# Side-chain substitutions in a minibinder against beta-phosphoglucomutase

The target is beta-phosphoglucomutase from the Terrabacteria group.

Target sequence: MKLVIFDLDGVIVSTDELHYQAWKRIAEQETIPFDRNINNRLRGVSRKESLEIILSYSPKQYTKNQKEVLMEQKNAYYVSSLKDLTSQDILPGVTEVLKELKQRKIKVSIASSSKNARLILKQIGLLDVFDSIVDGNMITHSKPHPEVFQQAAQALKVPCENALVVEDARSGIDGALKANMLAIGIGDAARYDKCHFKILALNELIPILEKISVKQCSRHSLKKGEL

Starting binder sequence: QSNSSAEELASMDRMIQILADLIRNNGNGDAKEARELLEQLYELRAKFRRSGDDDDDDDDDEEFEELFRRFMKLMRQVFGDDDDRY

This is the structural model for those sequences.
């Protein structure tokens, strides 16, 4: 393996609390009951669907324009809170794994559907660590479309068979598979049957890379012996 | 029609609040366009309130739609068109 492509949210950093607080502000403004149980229904759905779920708890009717304003207002709250992120918001094991990959001369990349990925990376002190960053401003299709992963590998001129993806979402695993890349599930994706590997902590990545490297070496040695 | 005016006033109040917060938090960056739009929204809101007994002011509705379009464009320029799943 010559490249590890990381999803940002749920792998490098968690922004779940910031999203929860932004939606909570919207719900309070609209006099809608909102708690962590309702927030759990928002996992893995779009901003538009999230708003529709929240508004389903209100007897009030909302026009298309009112919904659009609420979505922009939620995004503004969320983006404004990103400046409060620090290196303390880096998920466990991330810094150590990134250092180890650099020592092994394995390239590292971000592939995120978020248009705020670079701001997040800047706030947590990791902006300059990654060899390539593909964010929501650079893609036409979100996960599970493979575009974000393909662009991350293409920017570094690494073939898909030499790239490995770490993802916490089923849609990201599906995108990696469609890109013909190895897929490692962490978090919620650690229960997804389509993953090639499943981990509970990011430090488990290093033994997996060593195991893959030994197999690739053995196959090349056999081919050379034939000549 | 009269219900539309109340909905438009409520929408303007929301947009005004958002723009005021943007100006407060962003200093001189994108604040120039936000200030211009905020002033126009204040003027239109005052016009809706002063002309409240005039039921035939369709030009105000057209101005509202134009200011709304400019607001949406500005928000996407400042915060991005984020396709995040939350």
């Amino acid at each position: 393996m010559k490249l590890v492509i990381f999803d940002l949210d749920g792998v490098i950093v968690s922004t779940d609390e910031l999203h929860y607080q932004a939606w909570k502000r919207i719900a309070e403004q609209e006099t809608i009951p909102f708690d962590r149980n309702i927030n759990n229904r928002l996992r893995g759905v779009s901003r538009k669907e999230s708003l529709e779920i929240i508004l389903s708890y209100s007897p009030k009717q909302y026009t298309k324009n009112q919904k659009e304003v609420l979505m922009e207002q939620k995004n503004a709250y969320y983006v404004s809170s990103l400046k409060d992120l620090t290196s303390q918001d880096i998920l466990p094991g991330v810094t150590e794994v990134l250092k180890e990959l650099k020592q092994r001369k394995i390239k590292v990349s971000i592939a995120s559907s978020s248009k705020n990925a670079r701001l997040i990376l800047k706030q947590i002190g990791l902006l300059d660590v990654f060899d390539s960053i593909v964010d929501g401003n650079m893609i036409t299709h979100s996960k599970p479309h493979p575009e974000v992963f393909q662009q991350a590998a293409q920017a570094l001129k690494v073939p898909c068979e030499n790239a490995l993806v770490v993802e916490d979402a089923r849609s990201g695993i599906d995108g990696a598979l469609k890109a013909n890349m190895l897929a490692i599930g962490i978090g919620d994706a650690a229960r997804y049957d389509k993953c090639h590997f499943k981990i509970l902590a990011l430090n488990e990545l290093i033994p997996i890379l060593e195991k893959i490297s030994v197999k690739q070496c053995s196959r090349h040695s056999l081919k050379k012996g034939e000549l | 029609q009269s219900n539309s005016s109340a909905e438009e006033l409520a929408s303007m109040d929301r947009m005004i609040q958002i723009l005021a917060d943007l100006i407060r938090n962003n200093g001189n960056g994108d604040a120039k366009e936000a200030r211009e739009l905020l002033e126009q929204l204040y003027e239109l809101r005052a016009k809706f309130r002063r002309s409240g007994d005039d039921d035939d002011d369709d030009d105000d509705d057209e101005e509202f739609e134009e200011l709304f379009r400019r607001f949406m464009k500005l928000m996407r320029q400042v915060f991005g068109d984020d396709d995040d799943r939350y």

All structures and binding effects described here are computed, not measured.

Trial 1. The substitution Q17→N shortens a glutamine in the binder's first helix that only grazes target Q73 and Y77. With N17 in place, the binder is predicted to underperform the running best, which remains the starting design. The variant cannot be placed reliably on the target, and the faint original contacts do not explain why.

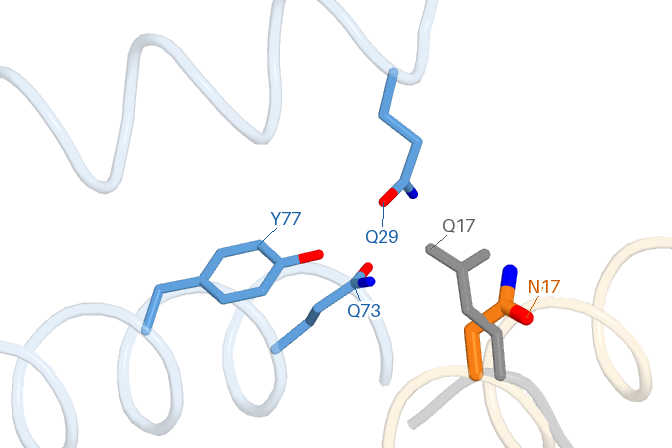
Q17→N beside target Q29, Q73 and Y77, with the old side chain in gray, the new one in orange and target residues in blue. Here and below, any dashes link polar atoms that lie close in one sampled model; the description keeps to bonds found in a majority of the models.

Trial 2. F68→Y adds a hydroxyl to a ring in the binder's third helix that rests against target N65 and V69. The variant is predicted to reduce binding sharply relative to the running best, and is dropped. No dependable bound structure emerges. A polar group may be unwelcome on a ring that covers a valine.

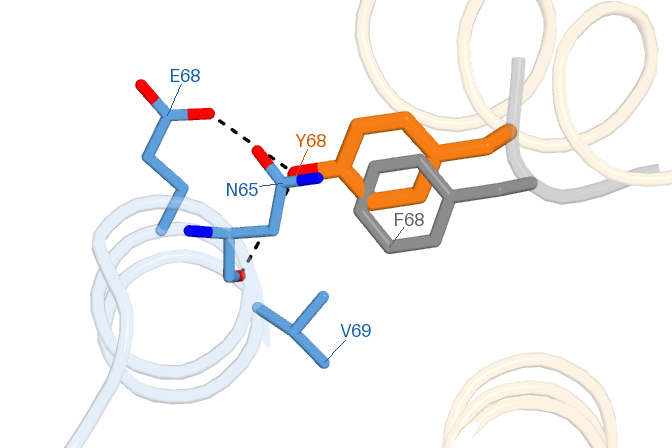
F68→Y with target N65, E68 and V69.

Trial 3. Y86→P replaces the binder's last residue, which hydrogen-bonds to target D16, lies against H19, L42 and R43, and makes a backbone hydrogen bond to K74. Swapping in proline is expected to leave binding about as strong, so the tyrosine stays. P86 forms backbone hydrogen bonds to target H19 and K74, while binder R85 gains a salt bridge to target D7 and a backbone pairing with R47. The flexible tail seems to make up for the lost ring.

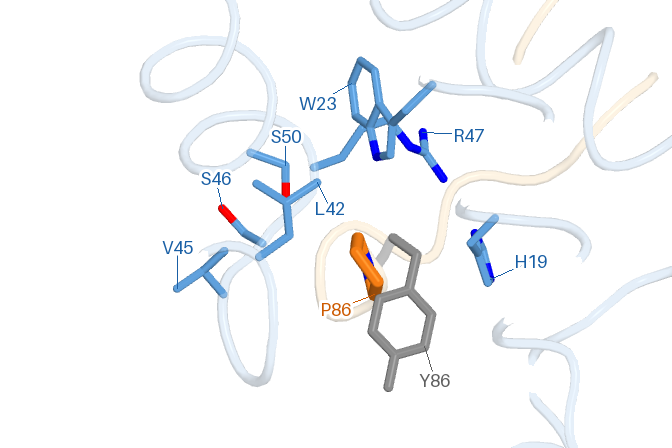
Y86→P among target H19, L42, V45 and R47.

Trial 4. F79→N puts a small amide in place of a third-helix ring that contacts target A76 and V79. The variant's affinity is estimated to be lower than that of the running best, and it is set aside. Its position on the target is uncertain, plausibly because asparagine covers these nonpolar side chains poorly.

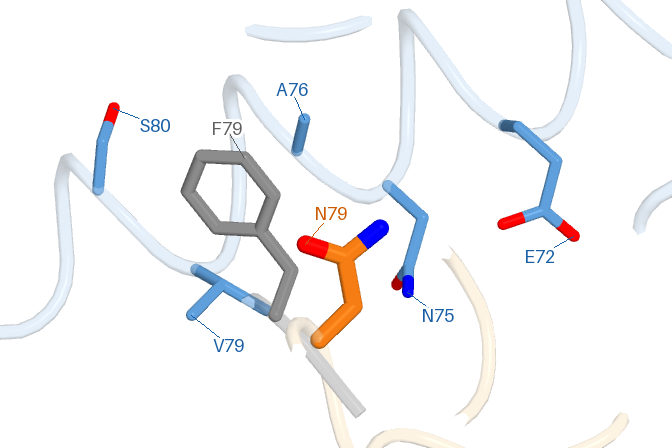
F79→N with target E72, N75, A76 and V79.

Trial 5. G29→P stiffens a binder loop at a residue with no lasting target contact. Predicted affinity is similar to that of the running best, and the substitution is not kept. The proline also lies clear of the target, which probably accounts for the lack of effect.

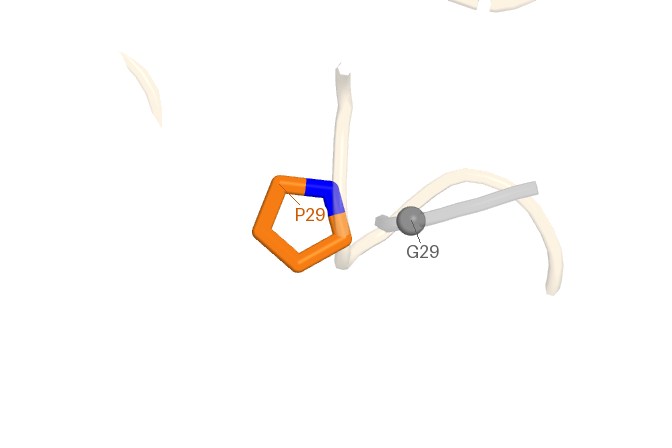
G29→P, with the old binder laid onto the new pose and no target residue near enough to be drawn.

Trial 6. A10→D places a carboxylate in the first helix, where the alanine makes no steady contact with the target. Should it be adopted, the target is predicted to be held more tightly, and this variant becomes the running best. Binder D10 hydrogen-bonds to target Q66. The aspartate apparently reaches an amide donor that a methyl group cannot use, with no existing contact to give up.

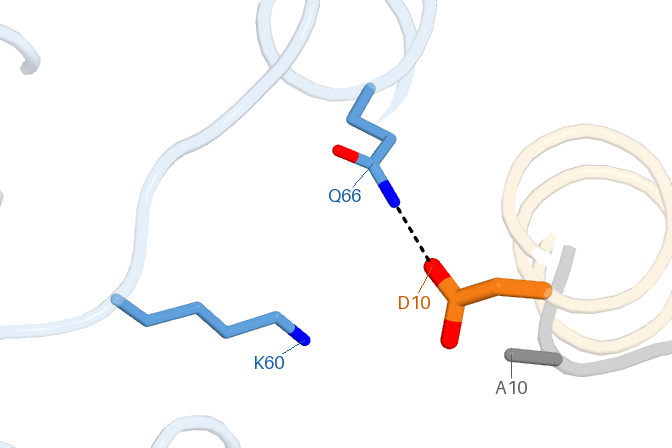
A10→D with target K60 and Q66.

Trial 7. F68→Y is now made in the D10 design, where the phenylalanine still meets target N65 and V69. With tyrosine in place, the binder is predicted to underperform the running best, so F68 stays. Binder Y68 keeps N65 and hydrogen-bonds to target E68, but leaves V69. Binder M15 picks up that valine, while binder D82 loses a backbone hydrogen bond to target R47. The new polar bond seems a poor exchange for the ring's nonpolar contact.

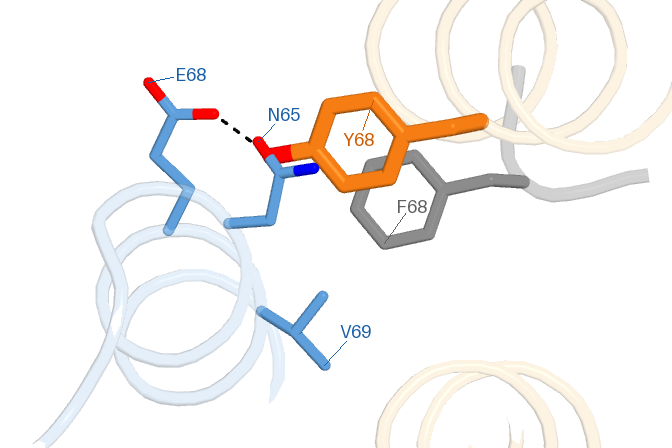
F68→Y near target N65, E68 and V69.

Trial 8. F71→A and M75→E alter the third helix together. Binder F71 only brushes target V69, and binder M75 lies against target E72. The pair is predicted to reduce binding greatly relative to the running best, and is discarded. No trustworthy complex results. The new glutamate could repel target E72, and removing the ring could loosen the binder's own helical packing, but the effects cannot be separated.

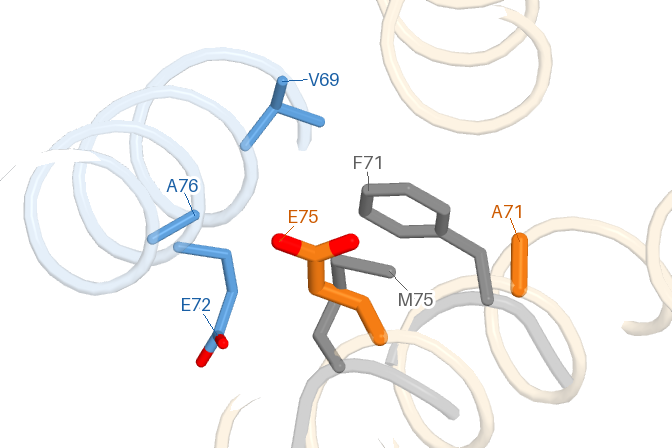
M75→E and F71→A with target V69, E72 and A76.

Trial 9. F79→N is combined with R85→A in the tail. Binder F79 contacts target A76 and V79 and makes a backbone hydrogen bond to N116; binder R85 forms a salt bridge with target D168. Swapping in both is expected to give a weaker binder, so neither is kept. N79 hydrogen-bonds to target E72 and N75 instead of covering the nonpolar patch, and A85 merely skims H19 and V45 to R47. The tail also loses bonds from binder D82 to target N116 and from binder Y86 to target V45. Trial 4 makes the asparagine suspect, but the lost salt bridge may contribute.

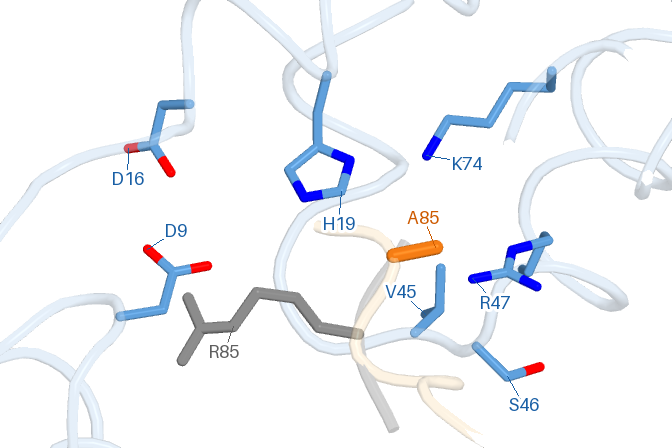
R85→A with target D9, H19, V45 and R47.

Trial 10. F79→L puts a branched aliphatic side chain in place of the same ring, with its contacts to target A76, V79 and N116. The variant's affinity is estimated to be higher than that of the running best, and L79 is carried forward with D10. Leucine nestles against target N75, A76 and V79. Binder M15 now reaches target V69 and binder F71 reaches target E72, although the bonds to N116 disappear. Unlike asparagine, leucine keeps the site nonpolar, and its smaller size may let the helices settle closer.

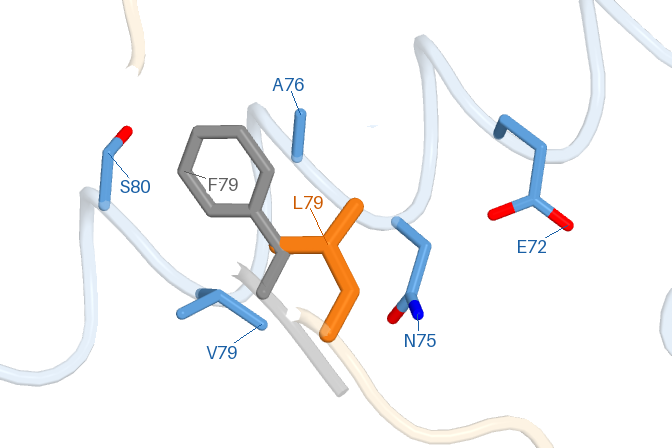
F79→L with target E72, N75, A76 and V79.

Trial 11. Y86→P is made in the L79 design. Here the tyrosine hydrogen-bonds to target D16 and R43, contacts H19, L42 and R43, and bonds through its backbone to V45 and K74. Predicted affinity is close to that of the running best, which is unchanged. P86 touches target L42 and makes backbone hydrogen bonds to H19 and K74, while binder R85 gains a salt bridge to target D9 and a backbone pairing with R47. Again, the neighboring arginine appears to compensate.

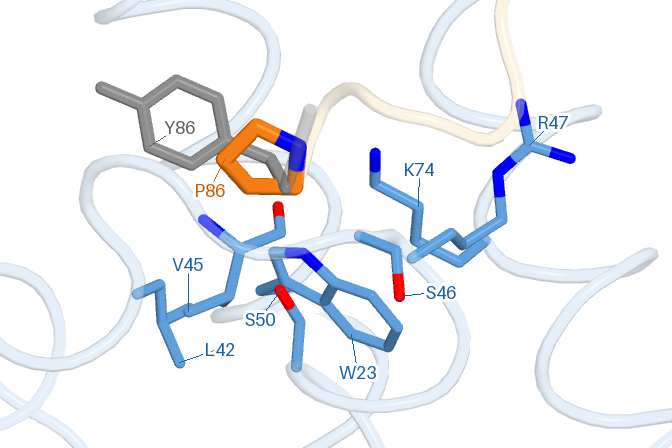
Y86→P among target L42, V45, R47 and K74.

Trial 12. G80→Y and Y86→F change both ends of the tail. Binder G80 makes a backbone hydrogen bond to target N75, and Y86 has the contacts just described. Should both be adopted, the target is predicted to be held more weakly, so they are dropped. Y80 makes only glancing contact with target N75 and K115. F86 lies against target D16 and H19 and bonds through its backbone to R47, but the tyrosine's hydrogen bonds are gone. Binder L79 trades packing against target N75 for a backbone bond, and binder D81 gains bonds to target R47 and S114 as D82 leaves S114. Since proline also lacks the hydroxyl and is tolerated, losing the flexible glycine may matter more, though neither substitution is tested alone.

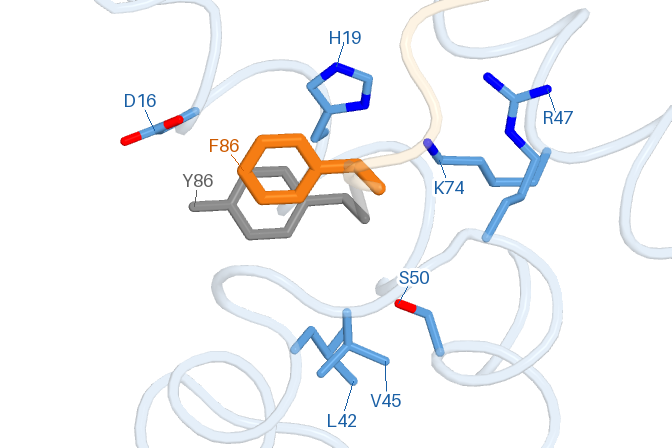
Y86→F with target D16, H19, R47 and K74.

Trial 13. F68→Y is made with both D10 and L79 present, the ring again resting against target N65 and V69. With this substitution, the binder is predicted to underperform the running best, and phenylalanine is retained. Y68 once more exchanges target V69 for a hydrogen bond to target E68. Binder M72 also loses that glutamate, and binder D82 loses target S114. The recurring pattern suggests that the hydroxyl draws the ring away from a more useful nonpolar contact.

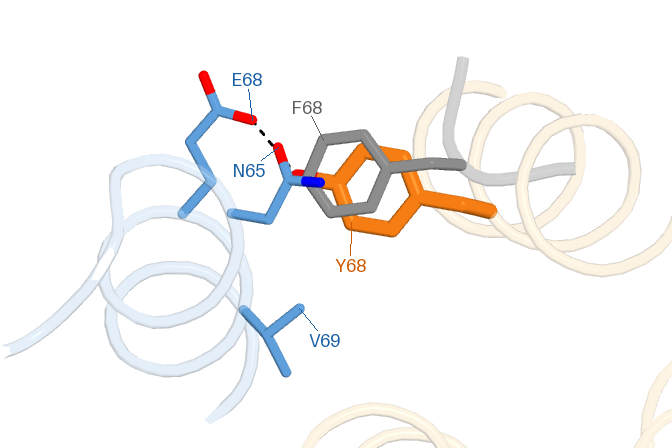
F68→Y beside target N65, E68 and V69.

Trial 14. N3→T changes a residue in the binder's opening loop that only lightly touches target T63 and N65. The predicted effect on binding is essentially nothing, and N3 stays. The threonine makes no persistent contact, which suggests that little depends on this position.

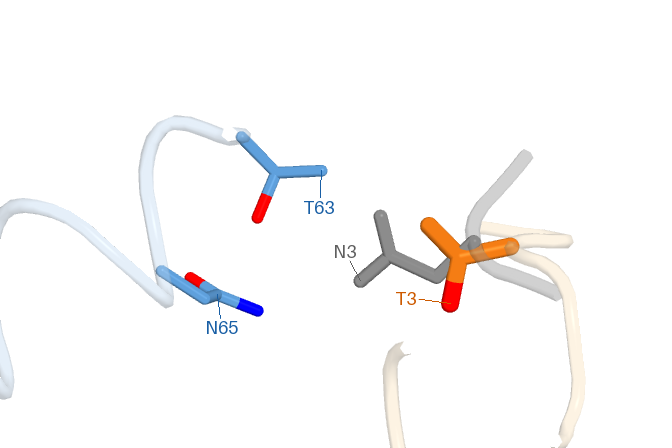
N3→T with target T63 and N65.

Trial 15. D82→Q lengthens and neutralizes a tail residue that lies against target S114. Swapping in glutamine is expected to leave an equally good binder, and it is not adopted. Q82 just brushes target S113, K115 and S142. Neither the aspartate's charge nor its contact appears essential.

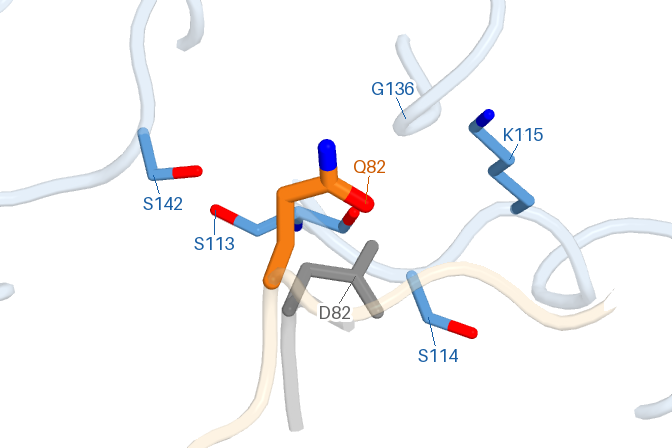
D82→Q with target S113, S114, K115 and S142.

Trial 16. R14→L removes a positive charge from the first helix. Binder R14 forms a salt bridge with target E30, contacts V69 and sits near the like-charged K60. The variant's affinity is estimated to be far lower than that of the running best, and it is rejected. L14 meets target V69 and L70, but the salt bridge is lost, as is the hydrogen bond from binder D10 to target Q66. Extra nonpolar contact and relief from K60 apparently cannot replace the charge pair.

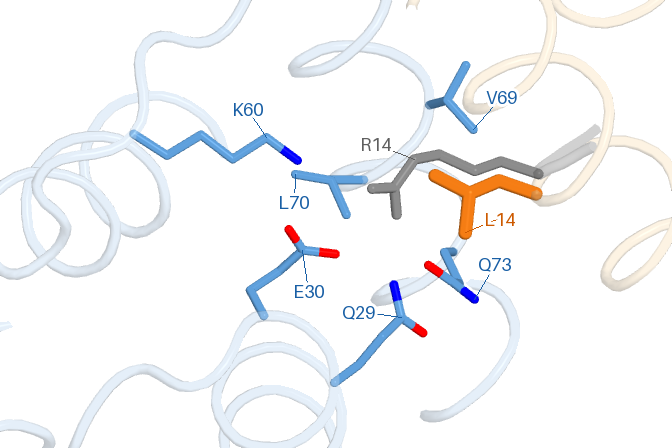
R14→L with target E30, K60, V69 and L70.

Trial 17. R14→K and I18→T change neighboring turns of the first helix. The arginine pairs with target E30 and contacts V69, while the isoleucine leans against target Q73. Predicted affinity is higher than that of the running best, and both substitutions are kept. Binder K14 preserves the salt bridge, still near K60, lies along target V69, L70 and Q73, and makes a backbone hydrogen bond to Q73. T18 also hydrogen-bonds to Q73. Further contacts join binder E7 to target Q66, binder E65 to target N65, and binder F68 to target E68. Lysine seems to combine arginine's charge with leucine's packing, and threonine offers the glutamine a polar partner, but neither can be credited alone.

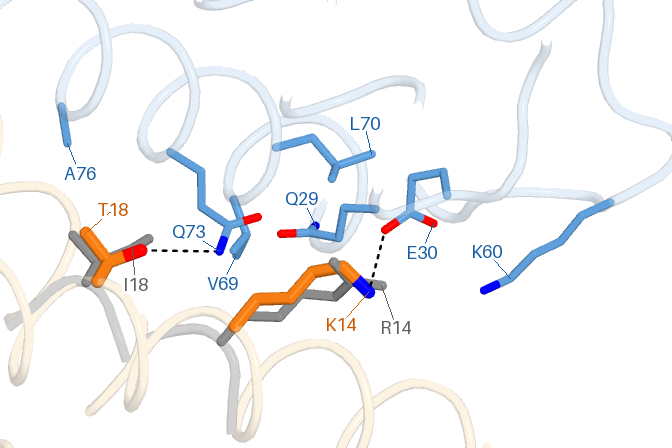
R14→K and I18→T with target E30, V69, L70 and Q73.

The best design overall carries A10→D, R14→K, I18→T and F79→L. It is predicted to bind far better than the starting design, and its interface is modelled with confidence.

Final binder sequence: QSNSSAEELDSMDKMIQTLADLIRNNGNGDAKEARELLEQLYELRAKFRRSGDDDDDDDDDEEFEELFRRFMKLMRQVLGDDDDRY

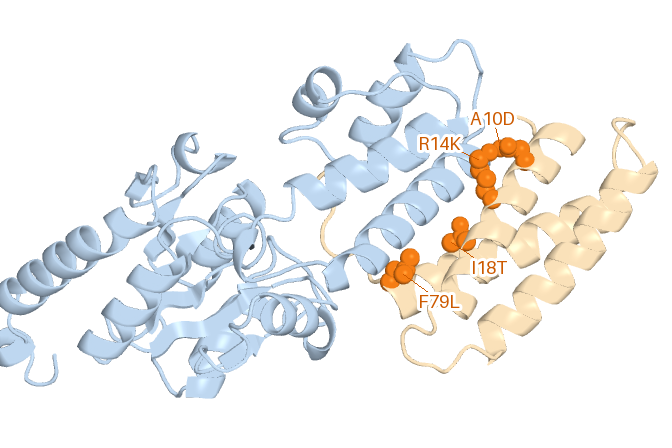
The final complex, with the target in pale blue, the binder in pale orange and the side chains that differ from the start as orange spheres.

The predictions favor a binder whose first and third helices clasp the target helix running from N65 to V79. On the first helix, they favor a positive side chain at position 14 to pair with target E30, and a hydrogen-bond acceptor at 10 for target Q66. A small polar residue at 18 suits target Q73, at least alongside K14. On the third helix, they favor nonpolar side chains: phenylalanine at 68 over target V69, leucine at 79 against target A76 and V79, and the original F71 and M75 beside target E72. The tail adds contacts through binder R85 and Y86 but can rearrange, and the substitutions tried singly at binder positions 3, 29, 82 and 86 change little.

The predictions argue against losing the charge at binder position 14, shortening Q17, or placing tyrosine at 68 or asparagine at 79. They also disfavor alanine at 71 with glutamate at 75, and tyrosine at 80 with phenylalanine at 86. Against this target, a new hydrogen bond appears most useful where it leaves existing nonpolar contacts and the E30 salt bridge intact.